# A minibinder against a bacterial DUF2283 protein

The binder covers a stretch of strands and loops on a bacterial DUF2283 domain-containing protein. This surface mixes aliphatic and aromatic side chains with amides and many acidic groups.

The target's sequence: MRITYDTQADALYIQLREGKFVRNQEVAEGVILDIGEGDVLLGIEILEASTRLSPGDLARVEVLMPLEWVSTSS

The starting minibinder, 71 residues long: NEEEAAEAAPVTPEEQKWVERAESMPIHELGAVAREMLAELSEKRTRRIVKNLSKPDKEYMKRLVDALLAQ

Computed backbone of the complex, before any changes:
């Protein structure tokens, strides 16, 4: 999972997986899903990210994983 | 239609190609398109193209074009 922030566009991109882009779908104001072949979610775009997220949220990412995920993978 | 007539009066094949390209790609790839438009087209033509985009593409491109012109 890769997260990038474009300071000029004030847009956050969360890449969940690679794949062929088919369409975008706005699910809330400024929150857009990138949909790929097979109706797969490729990523999430958040426009005006400085308004929708705090600066601390943009500077810091925490991943809180369930025990089930940490017991067998990676 | 008044807003479209005032800003995007000429509908050229080139401008329409820019619109179609922008709408066929994910939003995070539009930054390269915005920079190409500003390098190859006037500001007025670029803004006309942006106004012809669908809402999510238009909002992203408008903000980016404004930011690029302000630097």

Every structure and every shift in binding described here comes from computation, not experiment.

The binder meets the target mainly in two places. P26, in a loop, and I27 and H28, at the start of helix 3, lie against target F21, I32, Y13 and E45. Helix 5 runs from target E29 and N24 across to target Q8 and A9. Each mutant is built on the best design so far, called the parent, and compared with it.

## Helix 5 and the start of helix 3

Is the E59->Y mutant predicted to be a stronger binder than its parent, or a weaker one? Neither; it comes out about the same. E59, on helix 5, sits near the like charges of target E26 and E29. Tyrosine removes that repulsion but finds no lasting contact, so shedding the charge alone seems to gain little.

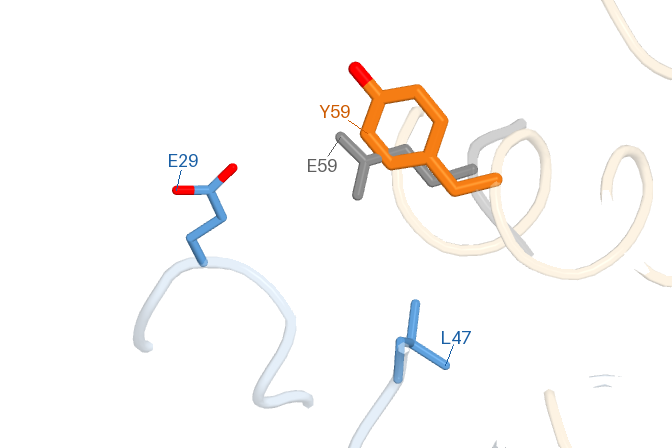
E59->Y near target E29 and L47, with the old side chain gray, the new one orange and target residues blue. Throughout, dashed lines are the polar contacts of just the one model drawn; the text follows the consensus of the predictions, so the two can differ.

What impact does R35->D + P56->A have on binding strength? Predicted strength is essentially unaffected. On helix 3, aspartate gives up the arginine's hydrogen bond to target Q8, while on helix 5 alanine rests against target I32 as proline does. Other contacts shift, but neither original side chain looks essential.

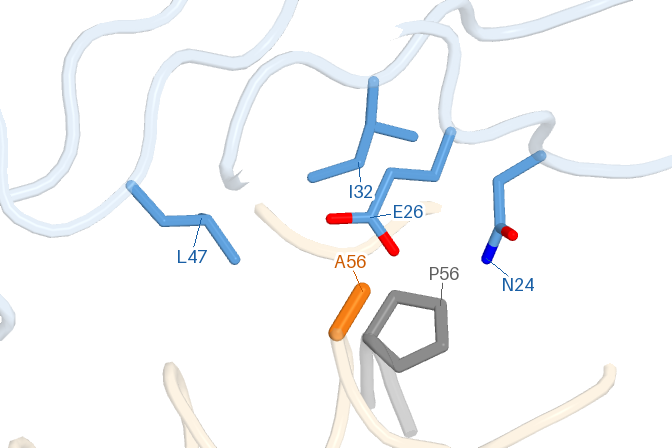
P56->A with target N24, E26, I32 and L47.

Does M25->G + P26->L hurt or help binding? It hurts, by prediction. In the parent's loop, P26 lies against target F21 and M25 grazes it; the mutant cannot be placed reliably on the target. Adding glycine and removing proline may loosen the loop, though their effects cannot be separated.

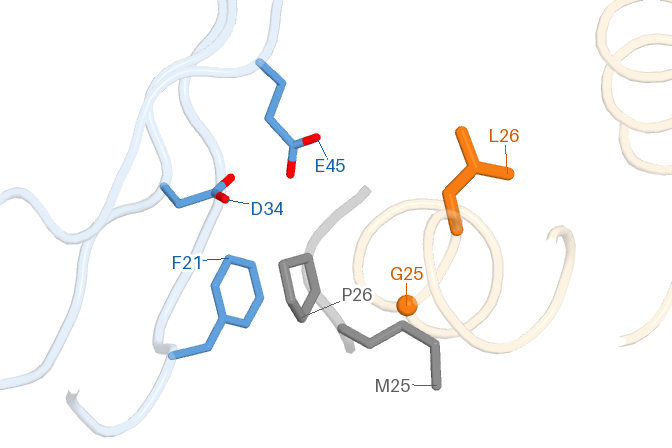
M25->G + P26->L laid onto the parent's pose, with target F21, D34 and E45.

Which describes H28->F + L68->K, a stronger binder or a weaker one? A weaker one, as modelled, with no dependable binding position. H28 sits against target Y13 and hydrogen-bonds to target E45 through both backbone and side chain, whereas L68, on helix 5, only brushes target Q8. Phenylalanine's ring cannot donate a hydrogen bond, a plausible cause, although the lysine may contribute.

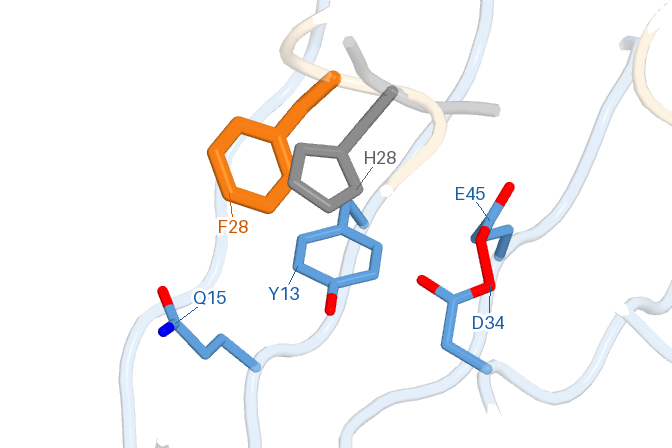
H28->F with target Y13, Q15, D34 and E45.

How does R63->Q affect binding strength? Computed strength stays about level. R63, on helix 5, forms a salt bridge with target D10. Glutamine instead leans on target A9 and hydrogen-bonds to its backbone, so one polar contact appears to compensate for another.

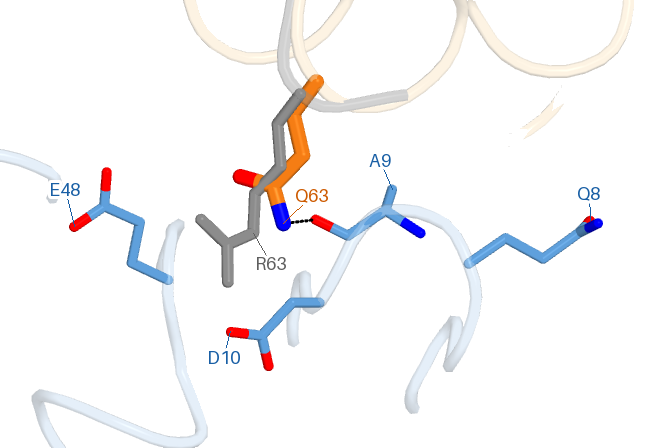
R63->Q with target Q8, A9, D10 and E48.

Does H28->V help or hurt? It hurts predicted binding, and the binder's placement becomes uncertain. This replacement stands alone, so the loss belongs to position 28. Valine is short, branched and nonpolar: it cannot reproduce the side-chain hydrogen bond to target E45, and probably covers target Y13 poorly.

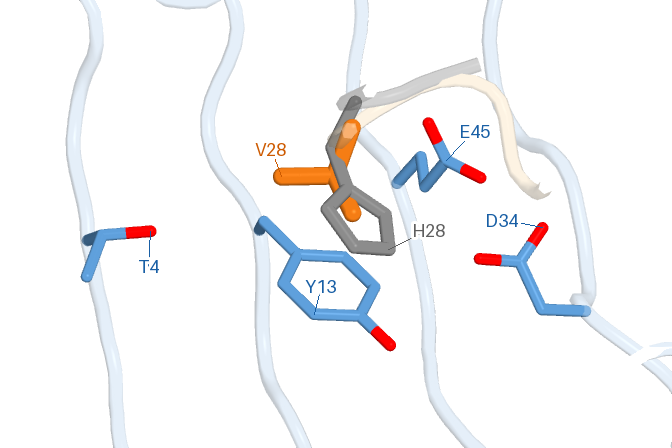
H28->V with target T4, Y13, D34 and E45.

Is R35->A + A67->Y stronger or weaker than the parent? It is predicted to be weaker, and no clear complex emerges. In the parent, R35 hydrogen-bonds to target Q8, which A67 just reaches from late in helix 5. Since an earlier mutant tolerates losing R35, crowding by the bulky tyrosine is the likelier cause, though it is not tested alone.

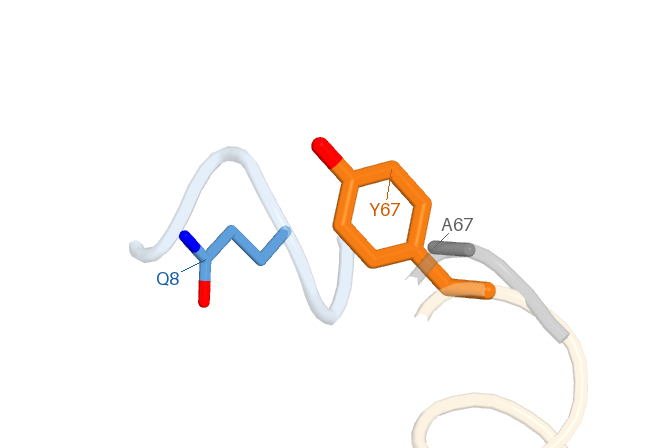
A67->Y beside target Q8.

What does M25->Q do to binding strength? Very little, in the model. Glutamine skims target F21 from the loop just as methionine does, as might be expected at the rim of an interface. A salt bridge appears elsewhere, between binder R63 and target E48, without evident benefit.

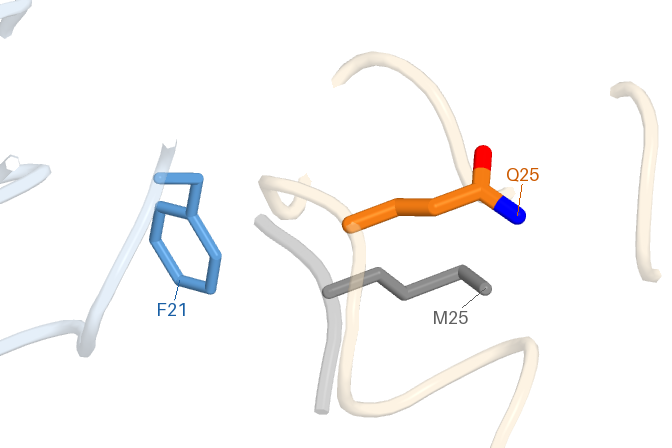
M25->Q beside target F21.

Is binding hurt or helped by H28->R + K55->Y? The prediction is that it is hurt, with no settled arrangement of the two proteins. The mutant removes both the histidine that meets target Y13 and E45 and the helix 5 lysine that pairs with target E29. Arginine can bond to glutamate but may be the wrong shape here; either replacement could be responsible.

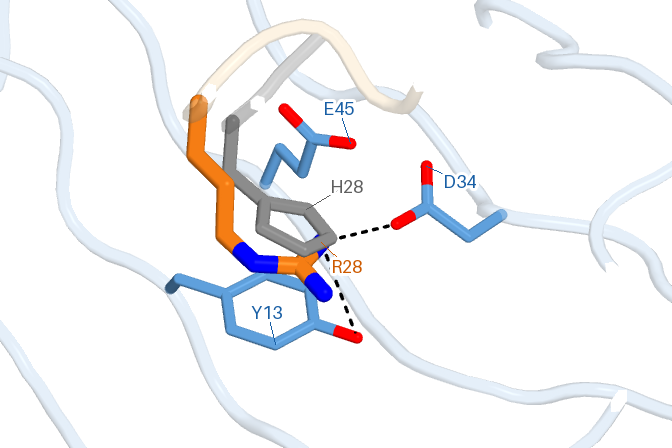
H28->R with target Y13, D34 and E45.

## Helix 5 and the target's acidic side chains

Does A8->K + L64->K make a stronger binder or a weaker one? A stronger one, by prediction, and it becomes the parent. L64 lies against target Q8 and A9. Lysine keeps that packing while adding a salt bridge to target D6 and a hydrogen bond to target Q8, which suits its hydrocarbon stem and charged tip. Binder K8, in a loop, makes no lasting contact, so K64 is the likelier contributor, though not isolated. Meanwhile binder R63 switches from target D10 to target E48, and binder R35 lets go of target Q8.

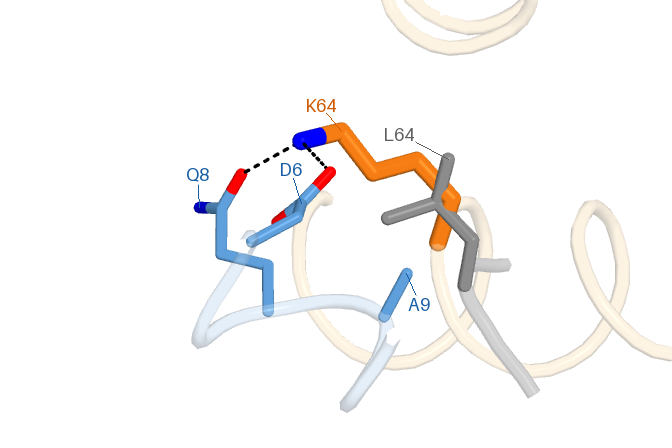
L64->K with target D6, Q8 and A9.

What is the impact of R63->N on this parent? Predicted binding strength falls sharply, and the binder has no reliable placement. R63 here lies against target A9 and forms a salt bridge with target E48. Asparagine may be too short to take over, although the longer glutamine is tolerated in a different parent, which clouds the comparison.

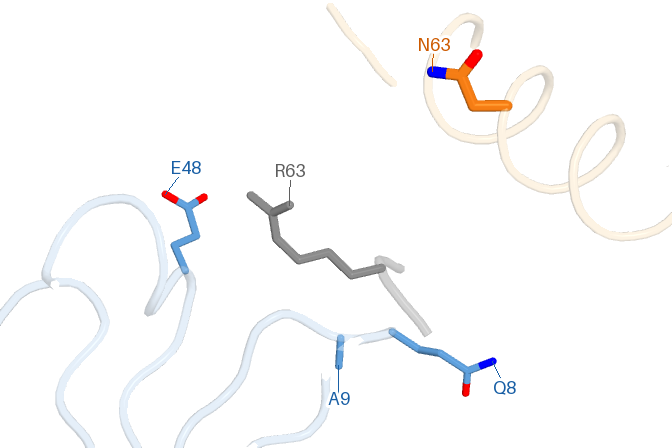
R63->N laid onto the parent's pose, with target Q8, A9 and E48.

Does P26->V + R63->L hurt or help? It hurts modelled binding badly, leaving the complex ill defined. Valine replaces the rigid proline against target F21, and leucine has no polar tip to offer target E48. Either loss might account for the result.

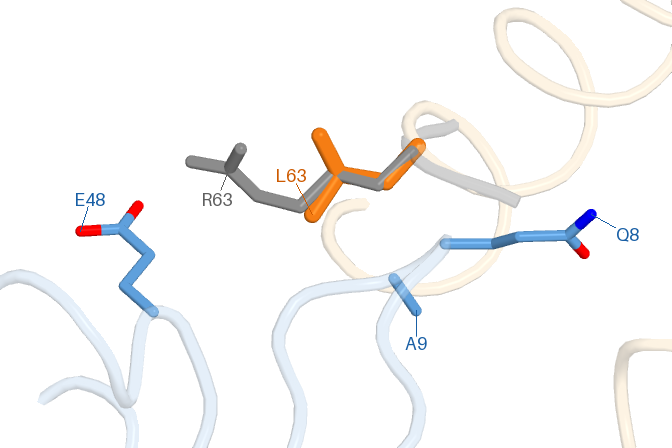
R63->L with target Q8, A9 and E48.

Is R63->H a stronger binder than the parent, or a weaker one? A much weaker one, as computed, again without a trustworthy position. Histidine is polar but mostly uncharged, and its ring probably lacks the flexible reach that carries arginine across target A9 to target E48.

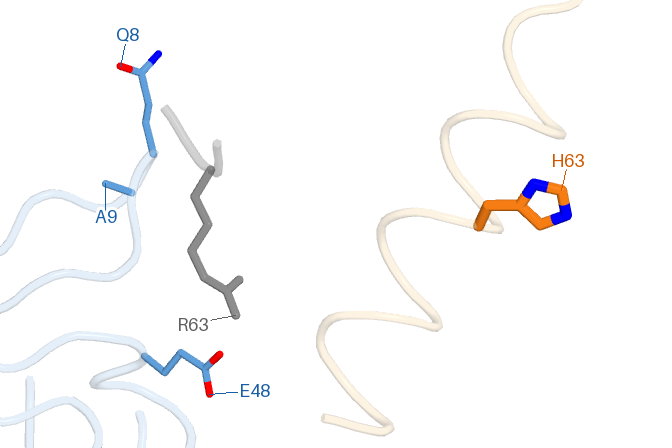
R63->H laid onto the parent's pose, with target Q8, A9 and E48.

How does binding strength respond to E59->R? It is predicted to increase, and the replacement is carried forward. A glutamate close to the like charge of target E26 gives way to an arginine that forms salt bridges with target E26 and E48. That attraction apparently outweighs the nearby positive charge of target R52. Binder R63 gives up its bridge to target E48 and settles against target D10, so that bridge alone is unlikely to explain the sensitivity of position 63.

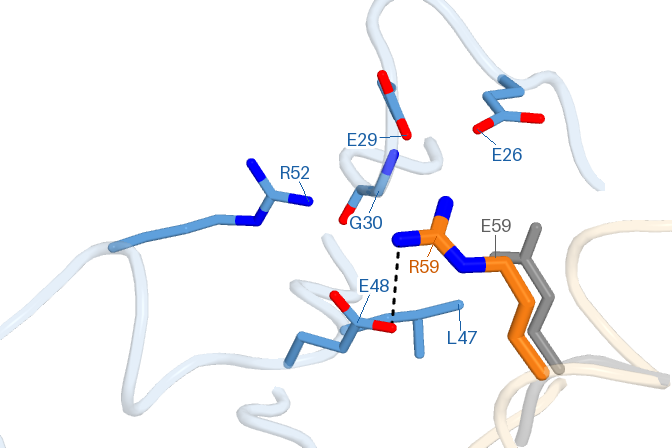
E59->R with target E26, E29, G30, L47, E48 and R52.

Does H28->N + R63->Y help binding or hurt it? It hurts greatly in the prediction, and no convincing complex forms. Asparagine can hydrogen-bond but has no ring to set against target Y13, while tyrosine puts a rigid ring where arginine lies along target A9 and D10. Both positions are sensitive to single replacements, so both may contribute.

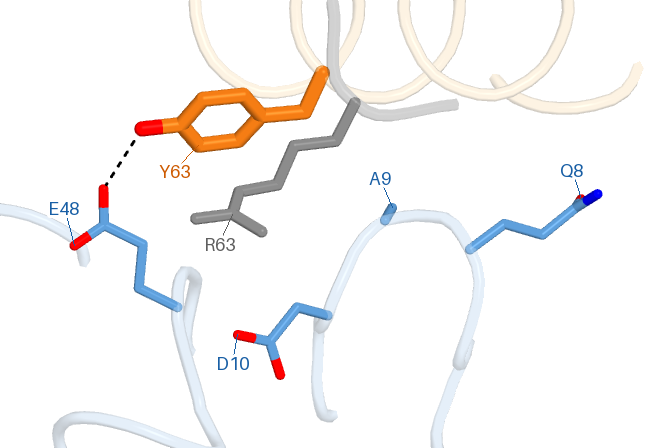
R63->Y with target Q8, A9, D10 and E48.

## Around target L47, I32 and N24

Which is S24->T + Y60->V, stronger or weaker? Far weaker, as modelled, and its placement is uncertain. S24, on helix 2, only grazes target F21. Y60, on helix 5, covers target A9, A11 and L47 and hydrogen-bonds to target D6. Valine has neither the span nor the hydroxyl, making it the likelier cause, though the pair is not separated.

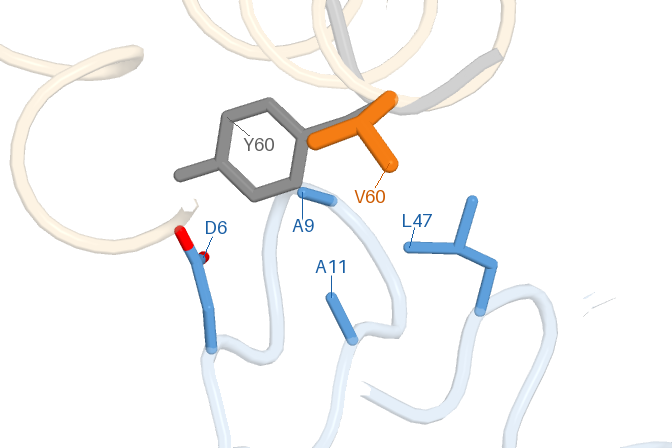
Y60->V laid onto the parent's pose, with target D6, A9, A11 and L47.

What effect does M25->V + D57->N have on binding strength? Computed strength increases, and both replacements pass into the parent. The contacts do not explain why: V25 still only brushes target F21, and N57, on helix 5, hydrogen-bonds to target N24 as aspartate does. Losing a negative charge near an acidic surface may help, as might a stiffer loop.

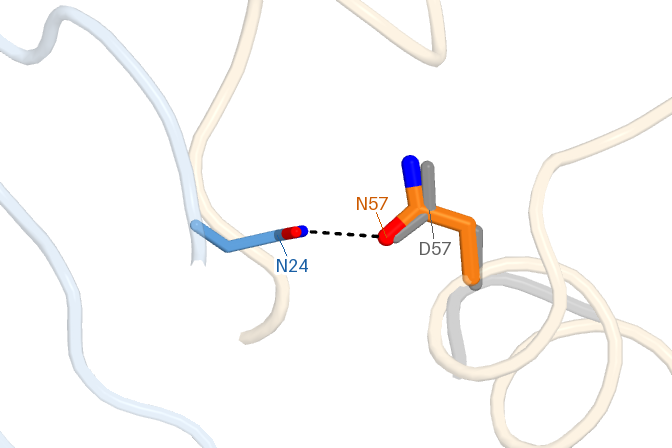
D57->N beside target N24.

Does E23->L + I27->T hurt or help? It hurts predicted binding severely. Position 23, on helix 2, hardly meets target F21 with either side chain. Threonine at 27 gains a hydrogen bond to target N24 but loses isoleucine's packing against target I32 and its backbone bond to target E45. Binder Y60, R63 and K64 also lose packing, which suggests a poorer fit across the interface.

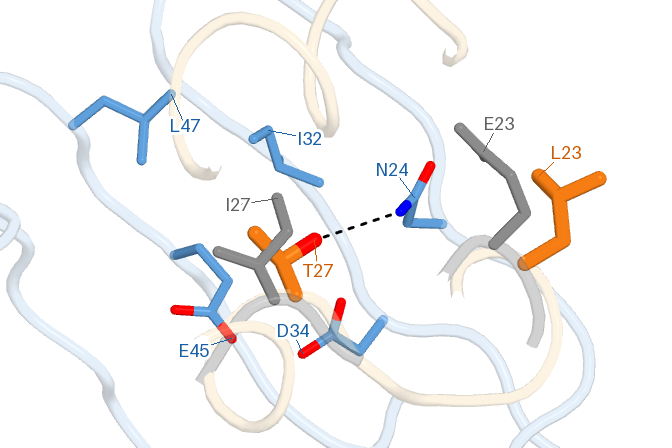
E23->L + I27->T with target N24, I32, D34, E45 and L47.

Is R59->W + A67->N a stronger binder than its parent, or a weaker one? It is predicted to be much weaker. Tryptophan lies against target L47 and hydrogen-bonds to target E48, and N67 bonds to the backbone of target Q8. But R59's salt bridges are gone, binder Y60 leaves target L47, and binder R63 leaves target D10. The new contacts apparently cannot repay those losses.

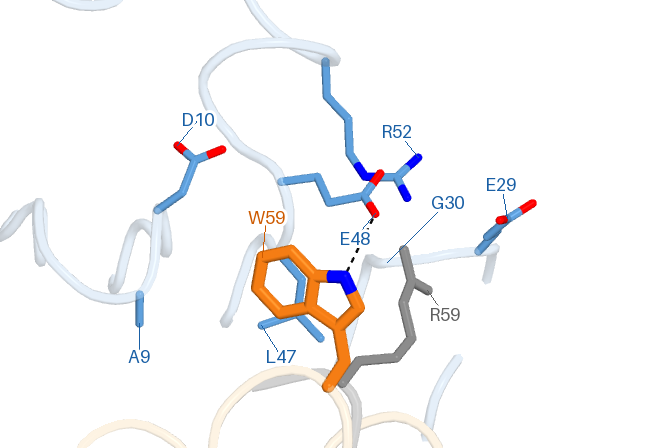
R59->W with target residues including E29, L47, E48 and R52.

## The whole interface

The best design carries A8->K + M25->V + D57->N + E59->R + L64->K and is predicted to bind far better than the starting one, in a confidently modelled complex.

Its sequence: NEEEAAEKAPVTPEEQKWVERAESVPIHELGAVAREMLAELSEKRTRRIVKNLSKPNKRYMKRKVDALLAQ

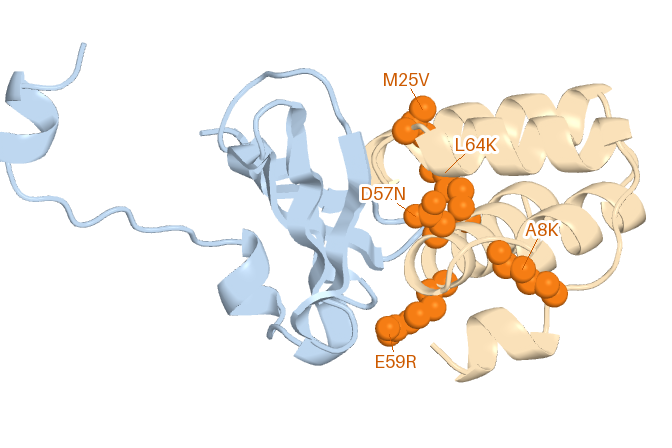
The final complex, with the target pale blue, the binder pale orange and side chains that differ from the start as orange spheres.

What, then, does this target want? Around the start of helix 3, the predictions favor keeping proline at 26 against target F21, a hydrophobic isoleucine at 27 against target I32, and histidine at 28, which offers both a ring to target Y13 and a hydrogen bond to target E45. Of these, only position 28 is tested alone.

Along helix 5, they favor tyrosine at 60, over target A9, A11 and L47, flanked by long, positive side chains: arginine at 59 for target E26 and E48, lysine at 64 for target D6 and Q8, and arginine at 63 along target A9 and D10. A neutral amide at 57, facing target N24, is favored together with valine at 25.

The predictions argue against replacing H28, putting asparagine or histidine at 63, or leaving an acid at 59. Paired replacements also suggest avoiding smaller side chains at 27 and 60, a looser loop at 25 and 26, and bulk at 67. A new hydrogen bond seems a poor bargain here when it costs established packing.